Researcher: The target is protein-export chaperone SecB from Capnocytophaga, possibly a single domain of it. Target sequence: MKRQPKISLEGTFVQNLSFKRKHSDEPILETKIAISPYVNFDEEQDKKYMVMFDGKFENSLFDLSLQFVTIFSTEETIDEEFKTSELVRVNSLAIAFPFVRSFISTFSINAGIPPFILPAYNFSEKE
The binder is a 90-residue minibinder. Starting design: HKRRKLEDLKYPINQDVIIYLAIDLAGGASDQTILSFLDFYLEDEEADEILEALERIREENPDDPKAIFQEAVNYLEAYFKEHGMLLPAQ

A model of the two together, with the target as the first chain:
């Protein structure tokens, strides 16, 4: 079995963050969670790509929207085979998602909202 | 020089890393996909060692993704704890 080229994490950043606290006495029963991952390739970047997570989180206490960006680099020039590979579509998402969870955990503590549990996603399933 | 090896980890390994790796293994991800995931965090020798163990877990539990998942989690937790690589859960 031939070893695939390695990918590296170059950094993370928040592209968008929107938080609005609601003035409600209602208890939090359940947080509605919608997370949409996608991969972005820039034609001018031949060895870097981005994994993006668009998240929306809502309950009786708050509304939170997040666009979280993870930047990856690879040892070899990105071609069409690489863009469709499991390394990109599965591994990159699975590597990036814990950073999203960590950001939300830290944000929740500092924003004074109760922690909420992000589900574990199976990124290896095709749609 | 265990301490120096552990201090040289490029990226943190926490429970999320273990869970996602076990999900991929139980979900039928190829050995190449599993190895590439391990290579992100580990040196080649460590990744190869762990892959062999994970392949054995999959072979010993055919058509049983729940068993594969649980045994992979147990193995990975033990391996990373023994080597001082595992960050505490949040």
């Amino acid at each position: 079995m031939k070893r695939q080229p390695k990918i590296s994490l170059e950094g993370t950043f928040v592209q968008n963050l929107s938080f609005k606290r609601k003035h409600s006495d209602e208890p939090i029963l359940e947080t509605k969670i919608a997370i949409s991952p996608y991969v972005n390739f820039d034609e001018e970047q031949d060895k870097k790509y981005m994994v993006m997570f668009d998240g929306k989180f809502e309950n009786s206490l708050f509304d939170l929207s997040l666009q979280f960006v993870t930047i990856f680099s690879t040892e070899e020039t990105i071609d069409e085979e690489f863009k469709t590979s499991e390394l990109v579509r599965v591994n990159s998402l699975a590597i990036a998602f814990p950073f999203v969870r960590s950001f939300i955990s830290t944000f929740s503590i500092n924003a004074g909202i109760p922690p909420f549990i992000l589900p574990a996603y199976n990124f290896s399933e095709k749609e | 020089h265990k301490r120096r090896k552990l201090e040289d980890l490029k990226y943190p390994i926490n429970q999320d890393v273990i869970i996602y790796l076990a999900i991929d293994l139980a979900g039928g991800a190829s050995d190449q996909t599993i190895l590439s995931f391990l290579d992100f965090y580990l040196e080649d020798e460590e990744a190869d060692e762990i892959l062999e163990a994970l392949e054995r877990i999959r072979e010993e539990n055919p058509d049983d993704p729940k068993a594969i998942f649980q045994e992979a989690v147990n193995y990975l937790e033990a391996y990373f704890k023994e080597h001082g690589m595992l960050l505490p859960a949040q």
Both the complexes and the verdicts on binding discussed here are computed from models; none of it is measured.

Researcher: The first mutant carries two mutations in the binder: tyrosine 20 to tryptophan, in helix 1, and serine 36 to histidine, in helix 2. How does it compare with the starting design?

Modeller: It is predicted to impair binding badly, so the starting design remains the working design. There, the binder's Tyr20 lies against the target's Ala94, Phe97, Pro98, Ala120, Tyr121 and Phe123, while Ser36 only grazes Gln4, Leu87 and Asn91. With both changes, the model finds no binding mode it trusts. Both new side chains are bulkier, which may be hard to fit, but the pair can't be separated here.

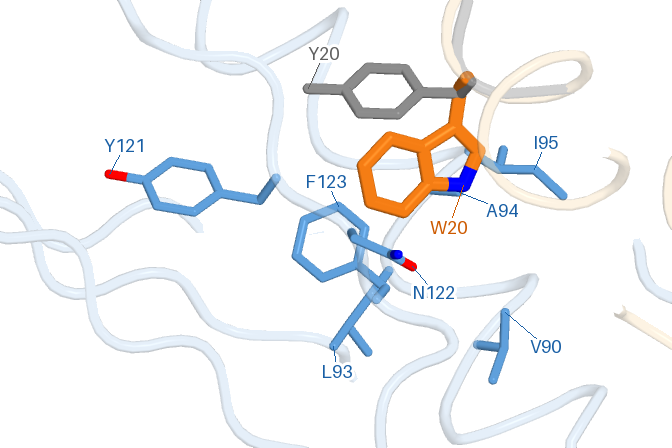
Tyrosine 20 to tryptophan, laid onto the earlier design's pose, with the old side chain in gray, the new one in orange and target residues including Ala94, Tyr121 and Phe123 in blue. The close-ups each come from a single predicted structure, whose polar contacts are dashed; some don't hold up in repeat predictions, and the text doesn't count them.

Researcher: Next, aspartate 16 to asparagine, also in helix 1 of the binder. What happens when only that residue changes?

Modeller: Binding is again predicted to be much impaired, and the working design stays put. Asp16 packs against the target's Pro98 and Arg101 and forms a salt bridge with Arg101. Asparagine is nearly the same size but carries no charge, and the complex no longer settles into a reliable pose. The likely reason is the lost charge pairing with Arg101.

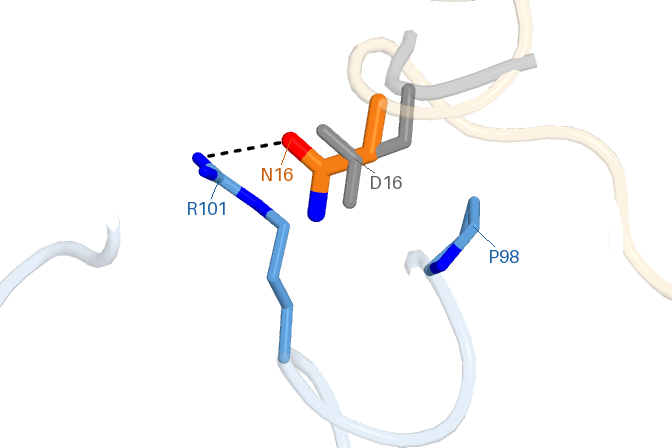
Aspartate 16 to asparagine, shown beside the target's Pro98 and Arg101.

Researcher: Consider alanine 29 to leucine, in the binder loop just before helix 2.

Modeller: This mutation is predicted to improve binding, and leucine 29 joins the working design. Ala29 has no lasting contact with the target. Leu29 reaches the target's Val90 and Ser124, and elsewhere the binder's Ser36 gains a hydrogen bond to Gln4. A plausible reading is that the larger greasy side chain covers surface that alanine is too short to reach.

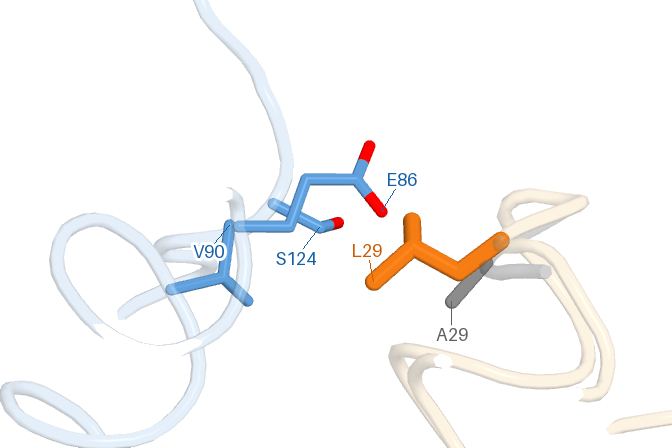
Alanine 29 to leucine, with the target's Glu86, Val90 and Ser124.

Researcher: Now a mutation in an earlier loop of the binder: tyrosine 11 to arginine.

Modeller: A severe loss is predicted, so tyrosine stays. Tyr11 packs on the target's Leu9, and its side chain also hydrogen-bonds to that residue's backbone. With arginine, no dependable pose emerges. Arginine can still form hydrogen bonds, but it is charged and not aromatic, which probably makes it a poor partner for a leucine.

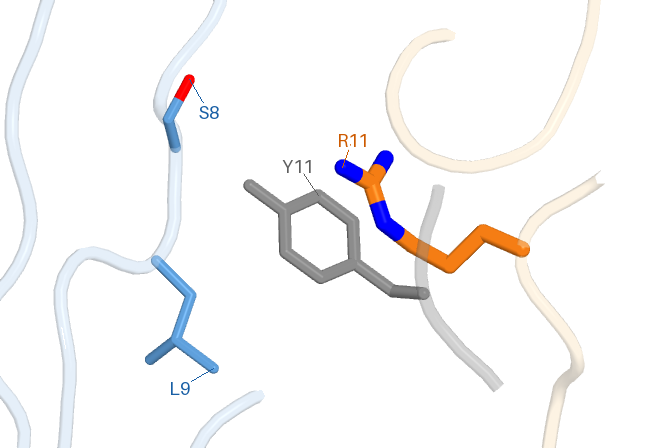
Tyrosine 11 to arginine, laid onto the earlier design's pose, near the target's Ser8 and Leu9.

Researcher: The following mutant pairs aspartate 16 to glutamine, in helix 1, with phenylalanine 40 to leucine, in helix 2.

Modeller: Together they are predicted to impair binding badly, and neither is kept. Gln16 gives up the salt bridge with the target's Arg101 for a hydrogen bond to Ser102. Phe40 sits on Ile7, Ser8, Leu9 and Ile95; Leu40 holds only Ser8 and Leu9. The whole binder also shifts, and its Tyr20 leaves Ala94, Phe97 and Phe123 for Arg101, Ser102 and Ser105. Lost charge and lost aromatic bulk could each contribute, and this mutant doesn't say how much.

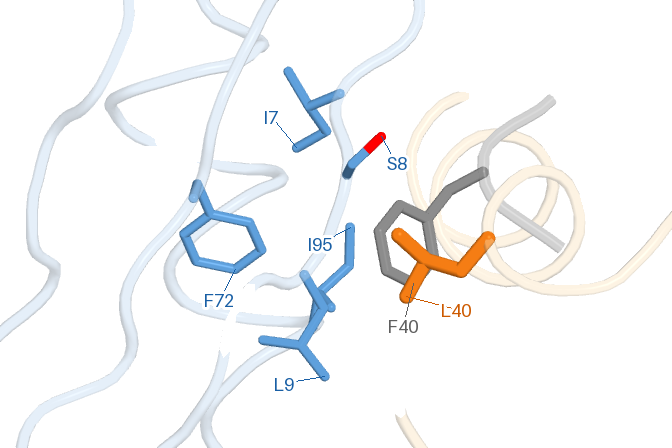
Phenylalanine 40 to leucine, facing the target's Ile7, Ser8, Leu9, Phe72 and Ile95.

Researcher: What about tyrosine 20 to tryptophan with nothing else changed?

Modeller: On its own it is still predicted to impair binding, though less drastically than when it came with histidine 36. The working design keeps Tyr20, which now packs on the target's Ala94, Phe97, Pro98 and Phe123. Trp20 retains Ala94 and Phe123 and adds Tyr121 and Asn122, but lets go of Phe97 and Pro98. The binder's Asp39 also gains packing on Lys6, which evidently doesn't compensate. Tryptophan's greater size probably prevents it from sitting as tyrosine does.

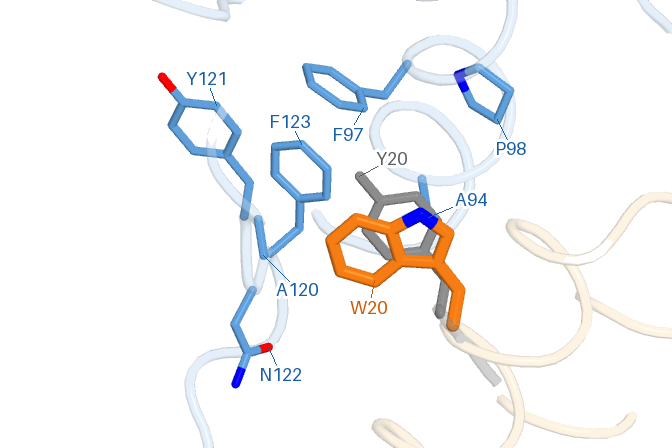
Tyrosine 20 to tryptophan as a single mutation, among target residues including Phe97, Pro98, Tyr121 and Phe123.

Researcher: In helix 2, phenylalanine 37 to tyrosine is a small change. Does it matter?

Modeller: Hardly: binding is predicted to stay about the same, and phenylalanine is retained. Both side chains pack on the target's Asn91, Ala94 and Ile95. Around them, the binder's Tyr20 gains a hydrogen bond to the backbone of Tyr121 and Phe40 touches Phe72, while the binder's Lys10 comes near Lys6, a like charge. Tyrosine keeps the aromatic ring and adds only a hydroxyl, which fits the small effect.

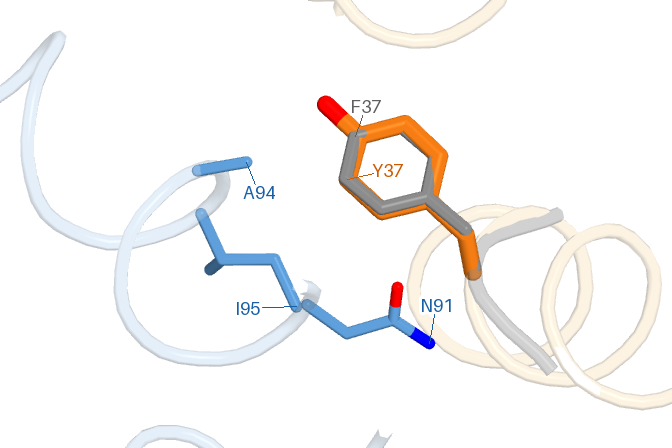
Phenylalanine 37 to tyrosine, over the target's Asn91, Ala94 and Ile95.

Researcher: Another double mutant: glutamine 32 to glutamate, in helix 2, and lysine 81 to arginine, in helix 4.

Modeller: Again there is no real difference in predicted binding, and neither mutation is carried forward. Gln32 hydrogen-bonds through its side chain to the backbone of the target's Lys2 and packs on Gln4. Glu32 packs on Met1 instead. The binder's Leu51 gains contact with Met1, while Ser36 loses its hydrogen bond to Gln4. Residue 81 has no steady contact with the target in either form. The gains and losses may roughly cancel.

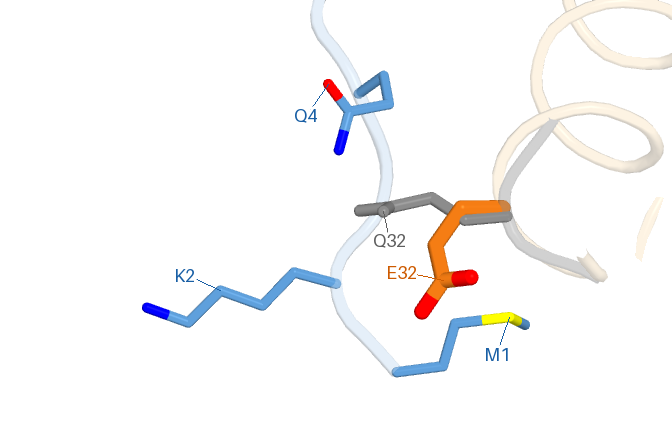
Glutamine 32 to glutamate, near the target's Met1, Lys2 and Gln4.

Researcher: Then tyrosine 20 to leucine in helix 1, together with aspartate 39 to tyrosine in helix 2.

Modeller: This pair is predicted to impair binding severely, and the working design is unchanged. Tyr20 packs on the target's Ala94, Phe97, Pro98 and Phe123; Asp39 packs on Arg3 and forms a salt bridge with it. The mutant yields no trustworthy pose. One mutation removes an aromatic ring and the other a negative charge, so either or both could be responsible.

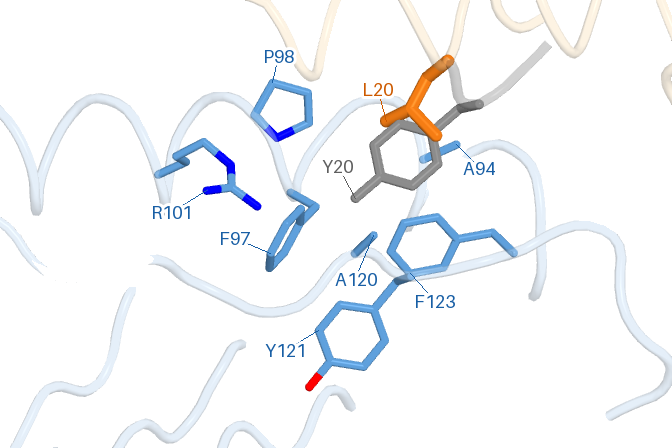
Tyrosine 20 to leucine, with target residues including Ala94, Phe97, Pro98 and Phe123.

Researcher: Aspartate 48 to tyrosine, in helix 3, also concerns the target's Arg3. How does that mutant fare?

Modeller: It is predicted to impair binding, so aspartate remains. Asp48 makes a salt bridge with Arg3. Tyr48 still packs on Arg3 and hydrogen-bonds to it, but the binder's Asp39 and Asp44 lose their packing on that same residue. Tyr20 picks up Ala120 and Tyr121, and Phe40 picks up Phe72, without rescuing the result. An uncharged tyrosine probably suits a positively charged arginine less well than aspartate does.

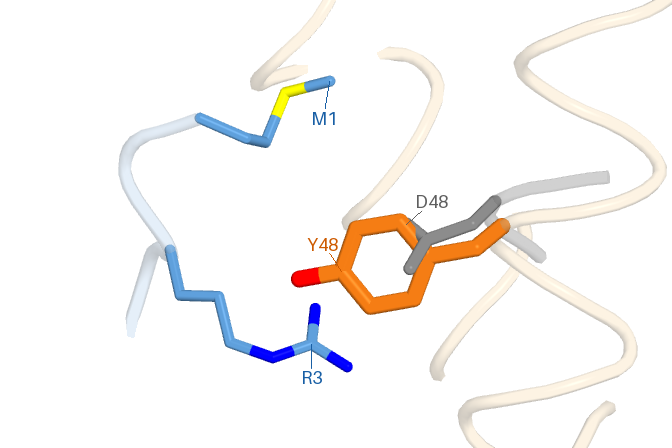
Aspartate 48 to tyrosine, next to the target's Met1 and Arg3.

Researcher: Leucine 35 to arginine, in helix 2?

Modeller: A large loss of binding is predicted, and leucine stays. Leu35 packs on the target's Met1 and Arg3. Once arginine replaces it, the model can't place the binder with any confidence. The mutation puts a positive charge where the target already has one, at Arg3, so repulsion is a reasonable suspicion.

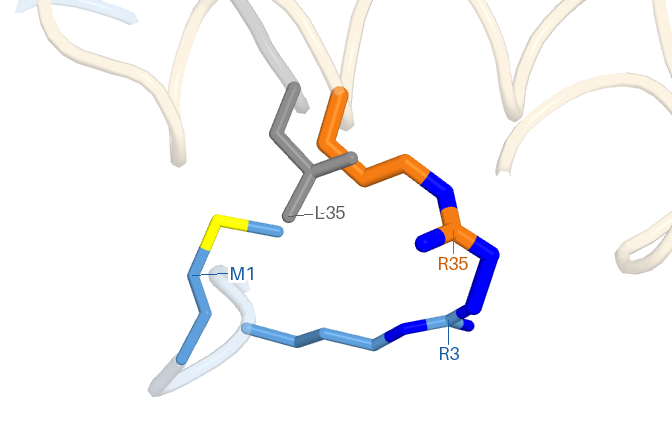
Leucine 35 to arginine, beside the target's Met1 and Arg3.

Researcher: Back to position 37, this time with phenylalanine 37 to tryptophan.

Modeller: Unlike tyrosine at this position, tryptophan is predicted to impair binding badly. The working design keeps Phe37 on the target's Asn91, Ala94 and Ile95; the tryptophan mutant has no pose worth trusting. Since tyrosine is tolerated and is also aromatic, the extra bulk of tryptophan is the likelier problem.

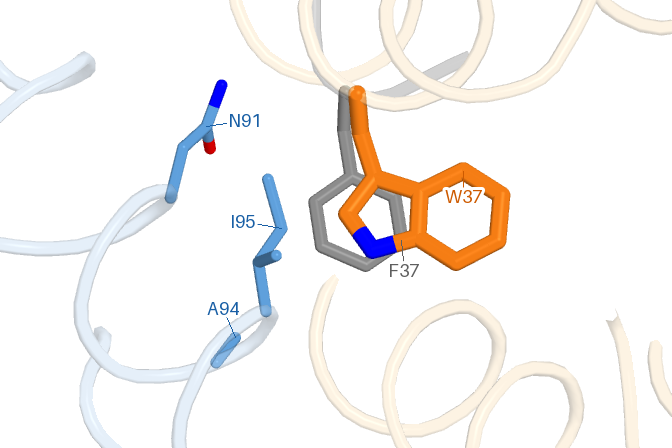
Phenylalanine 37 to tryptophan, over the target's Asn91, Ala94 and Ile95.

Researcher: The next mutant combines leucine 21 to alanine, in helix 1, with aspartate 44 to glutamate, in helix 3.

Modeller: Binding is predicted to improve, and both mutations enter the working design. The contacts don't explain why. Residue 21 has no steady contact with the target before or after. Asp44 packs on the target's Arg3, hydrogen-bonds to it through its own backbone, and has salt bridges with Arg3 and Lys6. Glu44 keeps the packing and the backbone hydrogen bond, but not the salt bridges. Tyr20 also loses Pro98. Neither mutation can be given the credit alone.

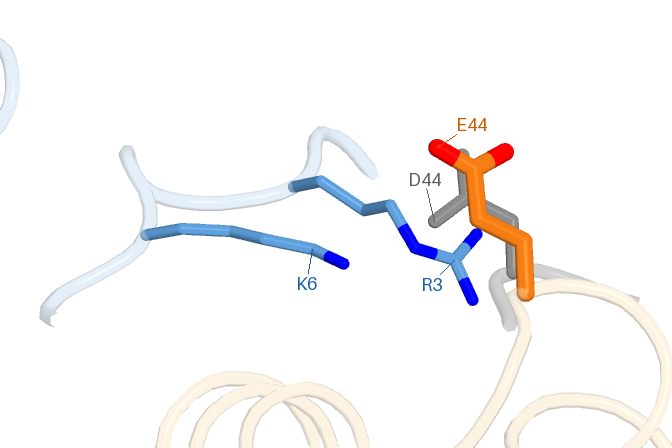
Aspartate 44 to glutamate, near the target's Arg3 and Lys6.

Researcher: With those in place, take leucine 29 to glutamate, in the loop, plus aspartate 31 to glutamate, at the start of helix 2.

Modeller: The two together are predicted to impair binding strongly, so Leu29 and Asp31 are kept. Leu29 packs on the target's Glu86, Val90 and Ser124; Glu29 holds only Ser124 and lies close to the like-charged Glu86. Asp31 touches Met1, whereas Glu31 has no steady contact. The binder's Gln32, Leu35 and Ser36 also lose contacts with Lys2, Met1 and Gln4 respectively. Repulsion between Glu29 and Glu86 may be part of the trouble, though the second mutation clouds the picture.

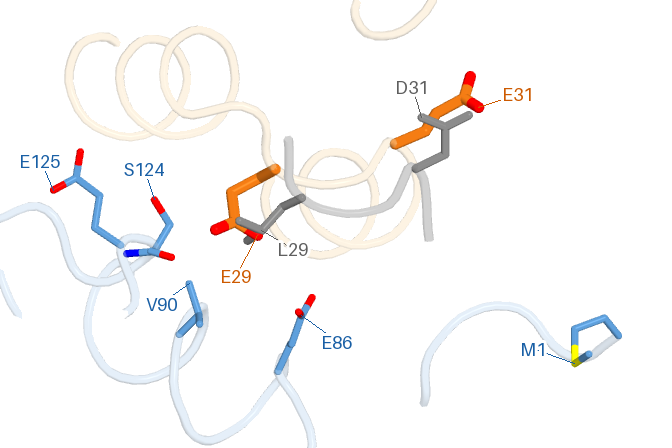
Leucine 29 to glutamate and aspartate 31 to glutamate, with the target's Met1, Glu86, Val90, Ser124 and Glu125.

Researcher: Another pair: tyrosine 11 to glutamine, in the loop, and tyrosine 20 to tryptophan, in helix 1.

Modeller: Predicted binding suffers badly, and both tyrosines remain. Tyr11 loses its packing on the target's Leu9 and its hydrogen bond to that residue's backbone; Gln11 merely brushes Leu9 and Phe99. Trp20 still packs on Ala94, Phe97, Tyr121 and Phe123, but lacks the hydrogen bond Tyr20 makes to the backbone of Tyr121. Both losses involve a tyrosine's ring or hydroxyl, and their shares can't be told apart.

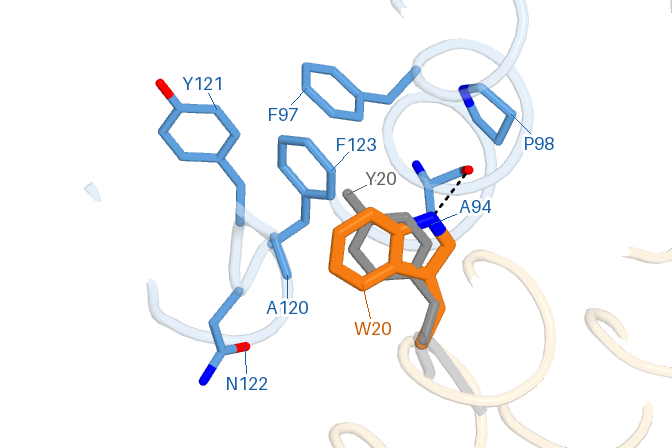
Tyrosine 20 to tryptophan in the mutant that also changes tyrosine 11, among target residues including Ala94, Phe97, Tyr121 and Phe123.

Researcher: How about asparagine 14 to valine, in the loop before helix 1, with threonine 33 to glutamine, in helix 2?

Modeller: The pair is predicted to impair binding greatly and goes no further. Asn14 scarcely meets the target, at Pro98. Thr33 does more: it packs on Glu86, hydrogen-bonds to it, and makes a hydrogen bond from its backbone to Asn91. No firm pose survives the double change. Glutamine's greater length may disturb the close fit at position 33, but valine 14 can't be ruled out as a cause.

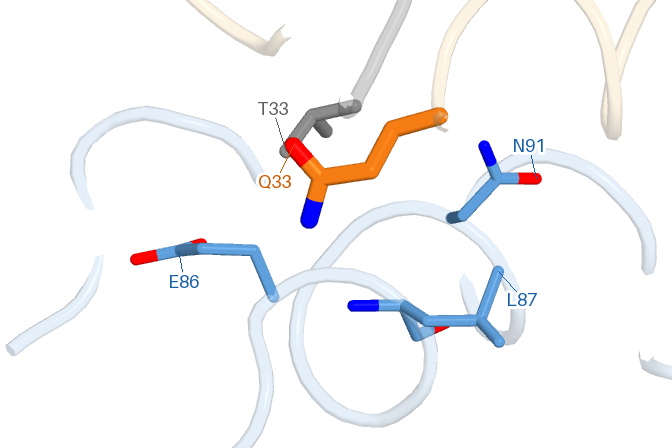
Threonine 33 to glutamine, near the target's Glu86, Leu87 and Asn91.

Researcher: And tyrosine 41 to aspartate, in helix 2?

Modeller: That single mutation is predicted to cause a large loss of binding, and Tyr41 stays in the working design. Tyr41 packs on the target's Ile95. In its aspartate form, the binder has no convincing placement on the target. A small, charged side chain is probably a poor match for isoleucine.

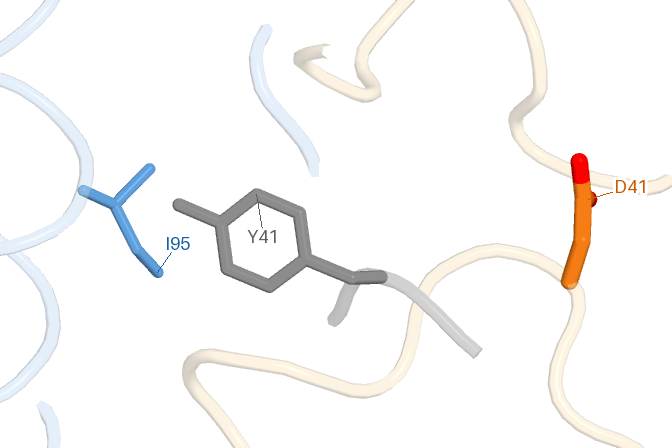
Tyrosine 41 to aspartate, laid onto the earlier design's pose, facing the target's Ile95.

Researcher: Next, aspartate 24 to phenylalanine, in helix 1.

Modeller: Here binding is predicted to improve, and phenylalanine 24 is carried forward. Asp24 has only marginal contact with the target's Val90, Asn91 and Ser124. Phe24 packs on Val90, Ala94 and Ser124. Leu29 gives up Val90 in the process, yet the balance is favorable. The likely gain is a large hydrophobic ring on Val90 and Ala94, where a charged side chain had little to offer.

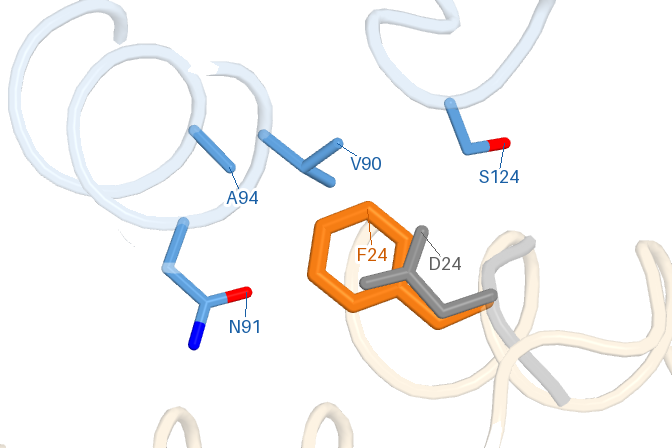
Aspartate 24 to phenylalanine, with the target's Val90, Asn91, Ala94 and Ser124.

Researcher: Position 37 once more: phenylalanine 37 to isoleucine.

Modeller: It is predicted to impair binding badly, and phenylalanine is kept. Ile37 still packs on the target's Asn91 but loses Ala94 and Ile95. Tyr20 drops its hydrogen bond to the backbone of Tyr121, and Tyr41 comes off Ile95; a new contact between the binder's Leu51 and Met1 doesn't make up for this. Isoleucine is smaller and has no aromatic ring, so it probably fills the site less well.

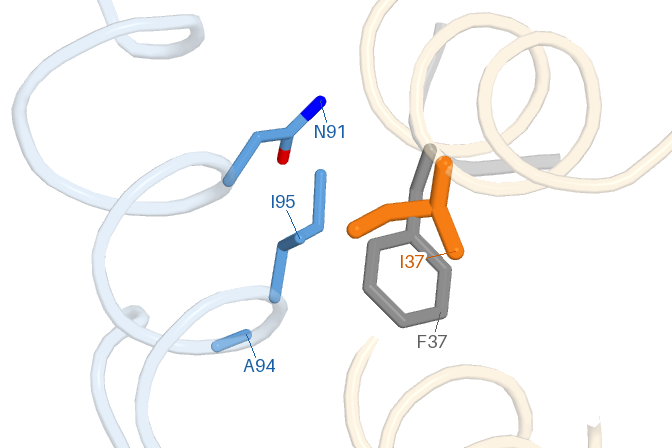
Phenylalanine 37 to isoleucine, over the target's Asn91, Ala94 and Ile95.

Researcher: That was the last mutant. Where does the working design end up?

Modeller: The best design overall is the one with leucine 29, alanine 21, glutamate 44 and phenylalanine 24. Its binding is predicted to be far better than the starting design's, with a confidently modelled interface. Final sequence: HKRRKLEDLKYPINQDVIIYAAIFLAGGLSDQTILSFLDFYLEEEEADEILEALERIREENPDDPKAIFQEAVNYLEAYFKEHGMLLPAQ

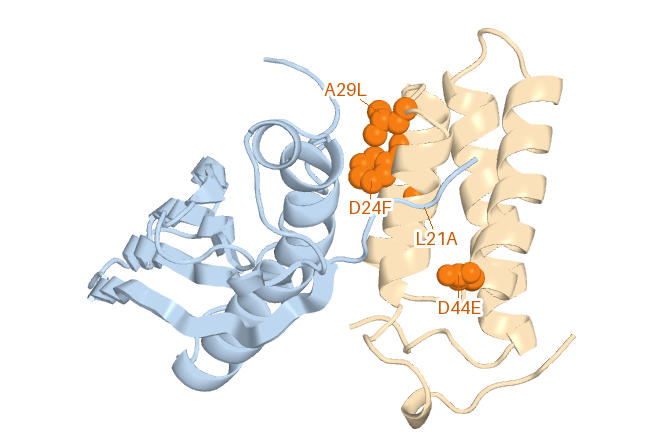
The whole final complex, with the target in pale blue, the binder in pale orange and the side chains that differ from the start, at positions 21, 24, 29 and 44, as orange spheres.

Researcher: So what does this target want from a binder?

Modeller: The predictions favor aromatic side chains of the right size over the target's hydrophobic helix surface. At position 37, phenylalanine or tyrosine serves on Asn91, Ala94 and Ile95, while tryptophan is too much and isoleucine too little. Position 20 favors tyrosine over tryptophan; leucine also fared badly there, but only alongside another mutation. Tyr41 belongs on Ile95, where aspartate fails. Tyr11 suits Leu9, with arginine clearly worse and glutamine doubtful because it was tested in a pair. Phe40 looks useful near Leu9 and Ile95, with the same reservation.

Hydrophobic reach also pays near Val90 and Ser124: leucine at 29 and phenylalanine at 24 are each predicted to help on their own. Glutamate at 29 is best avoided near Glu86, although its test included a second mutation.

The target's positive residues call for negative partners. Asp16 should keep its charge for Arg101, and Asp48 is favored over tyrosine at Arg3. Asp39 probably matters there too, though it was never changed alone. Glutamate is acceptable at 44 in combination with alanine 21, for reasons the contacts leave open. Leu35 should stay hydrophobic beside Met1 and Arg3, where arginine is strongly disfavored. Thr33, which meets Glu86 and Asn91, is safest left alone, while position 32 seems to tolerate glutamine or glutamate.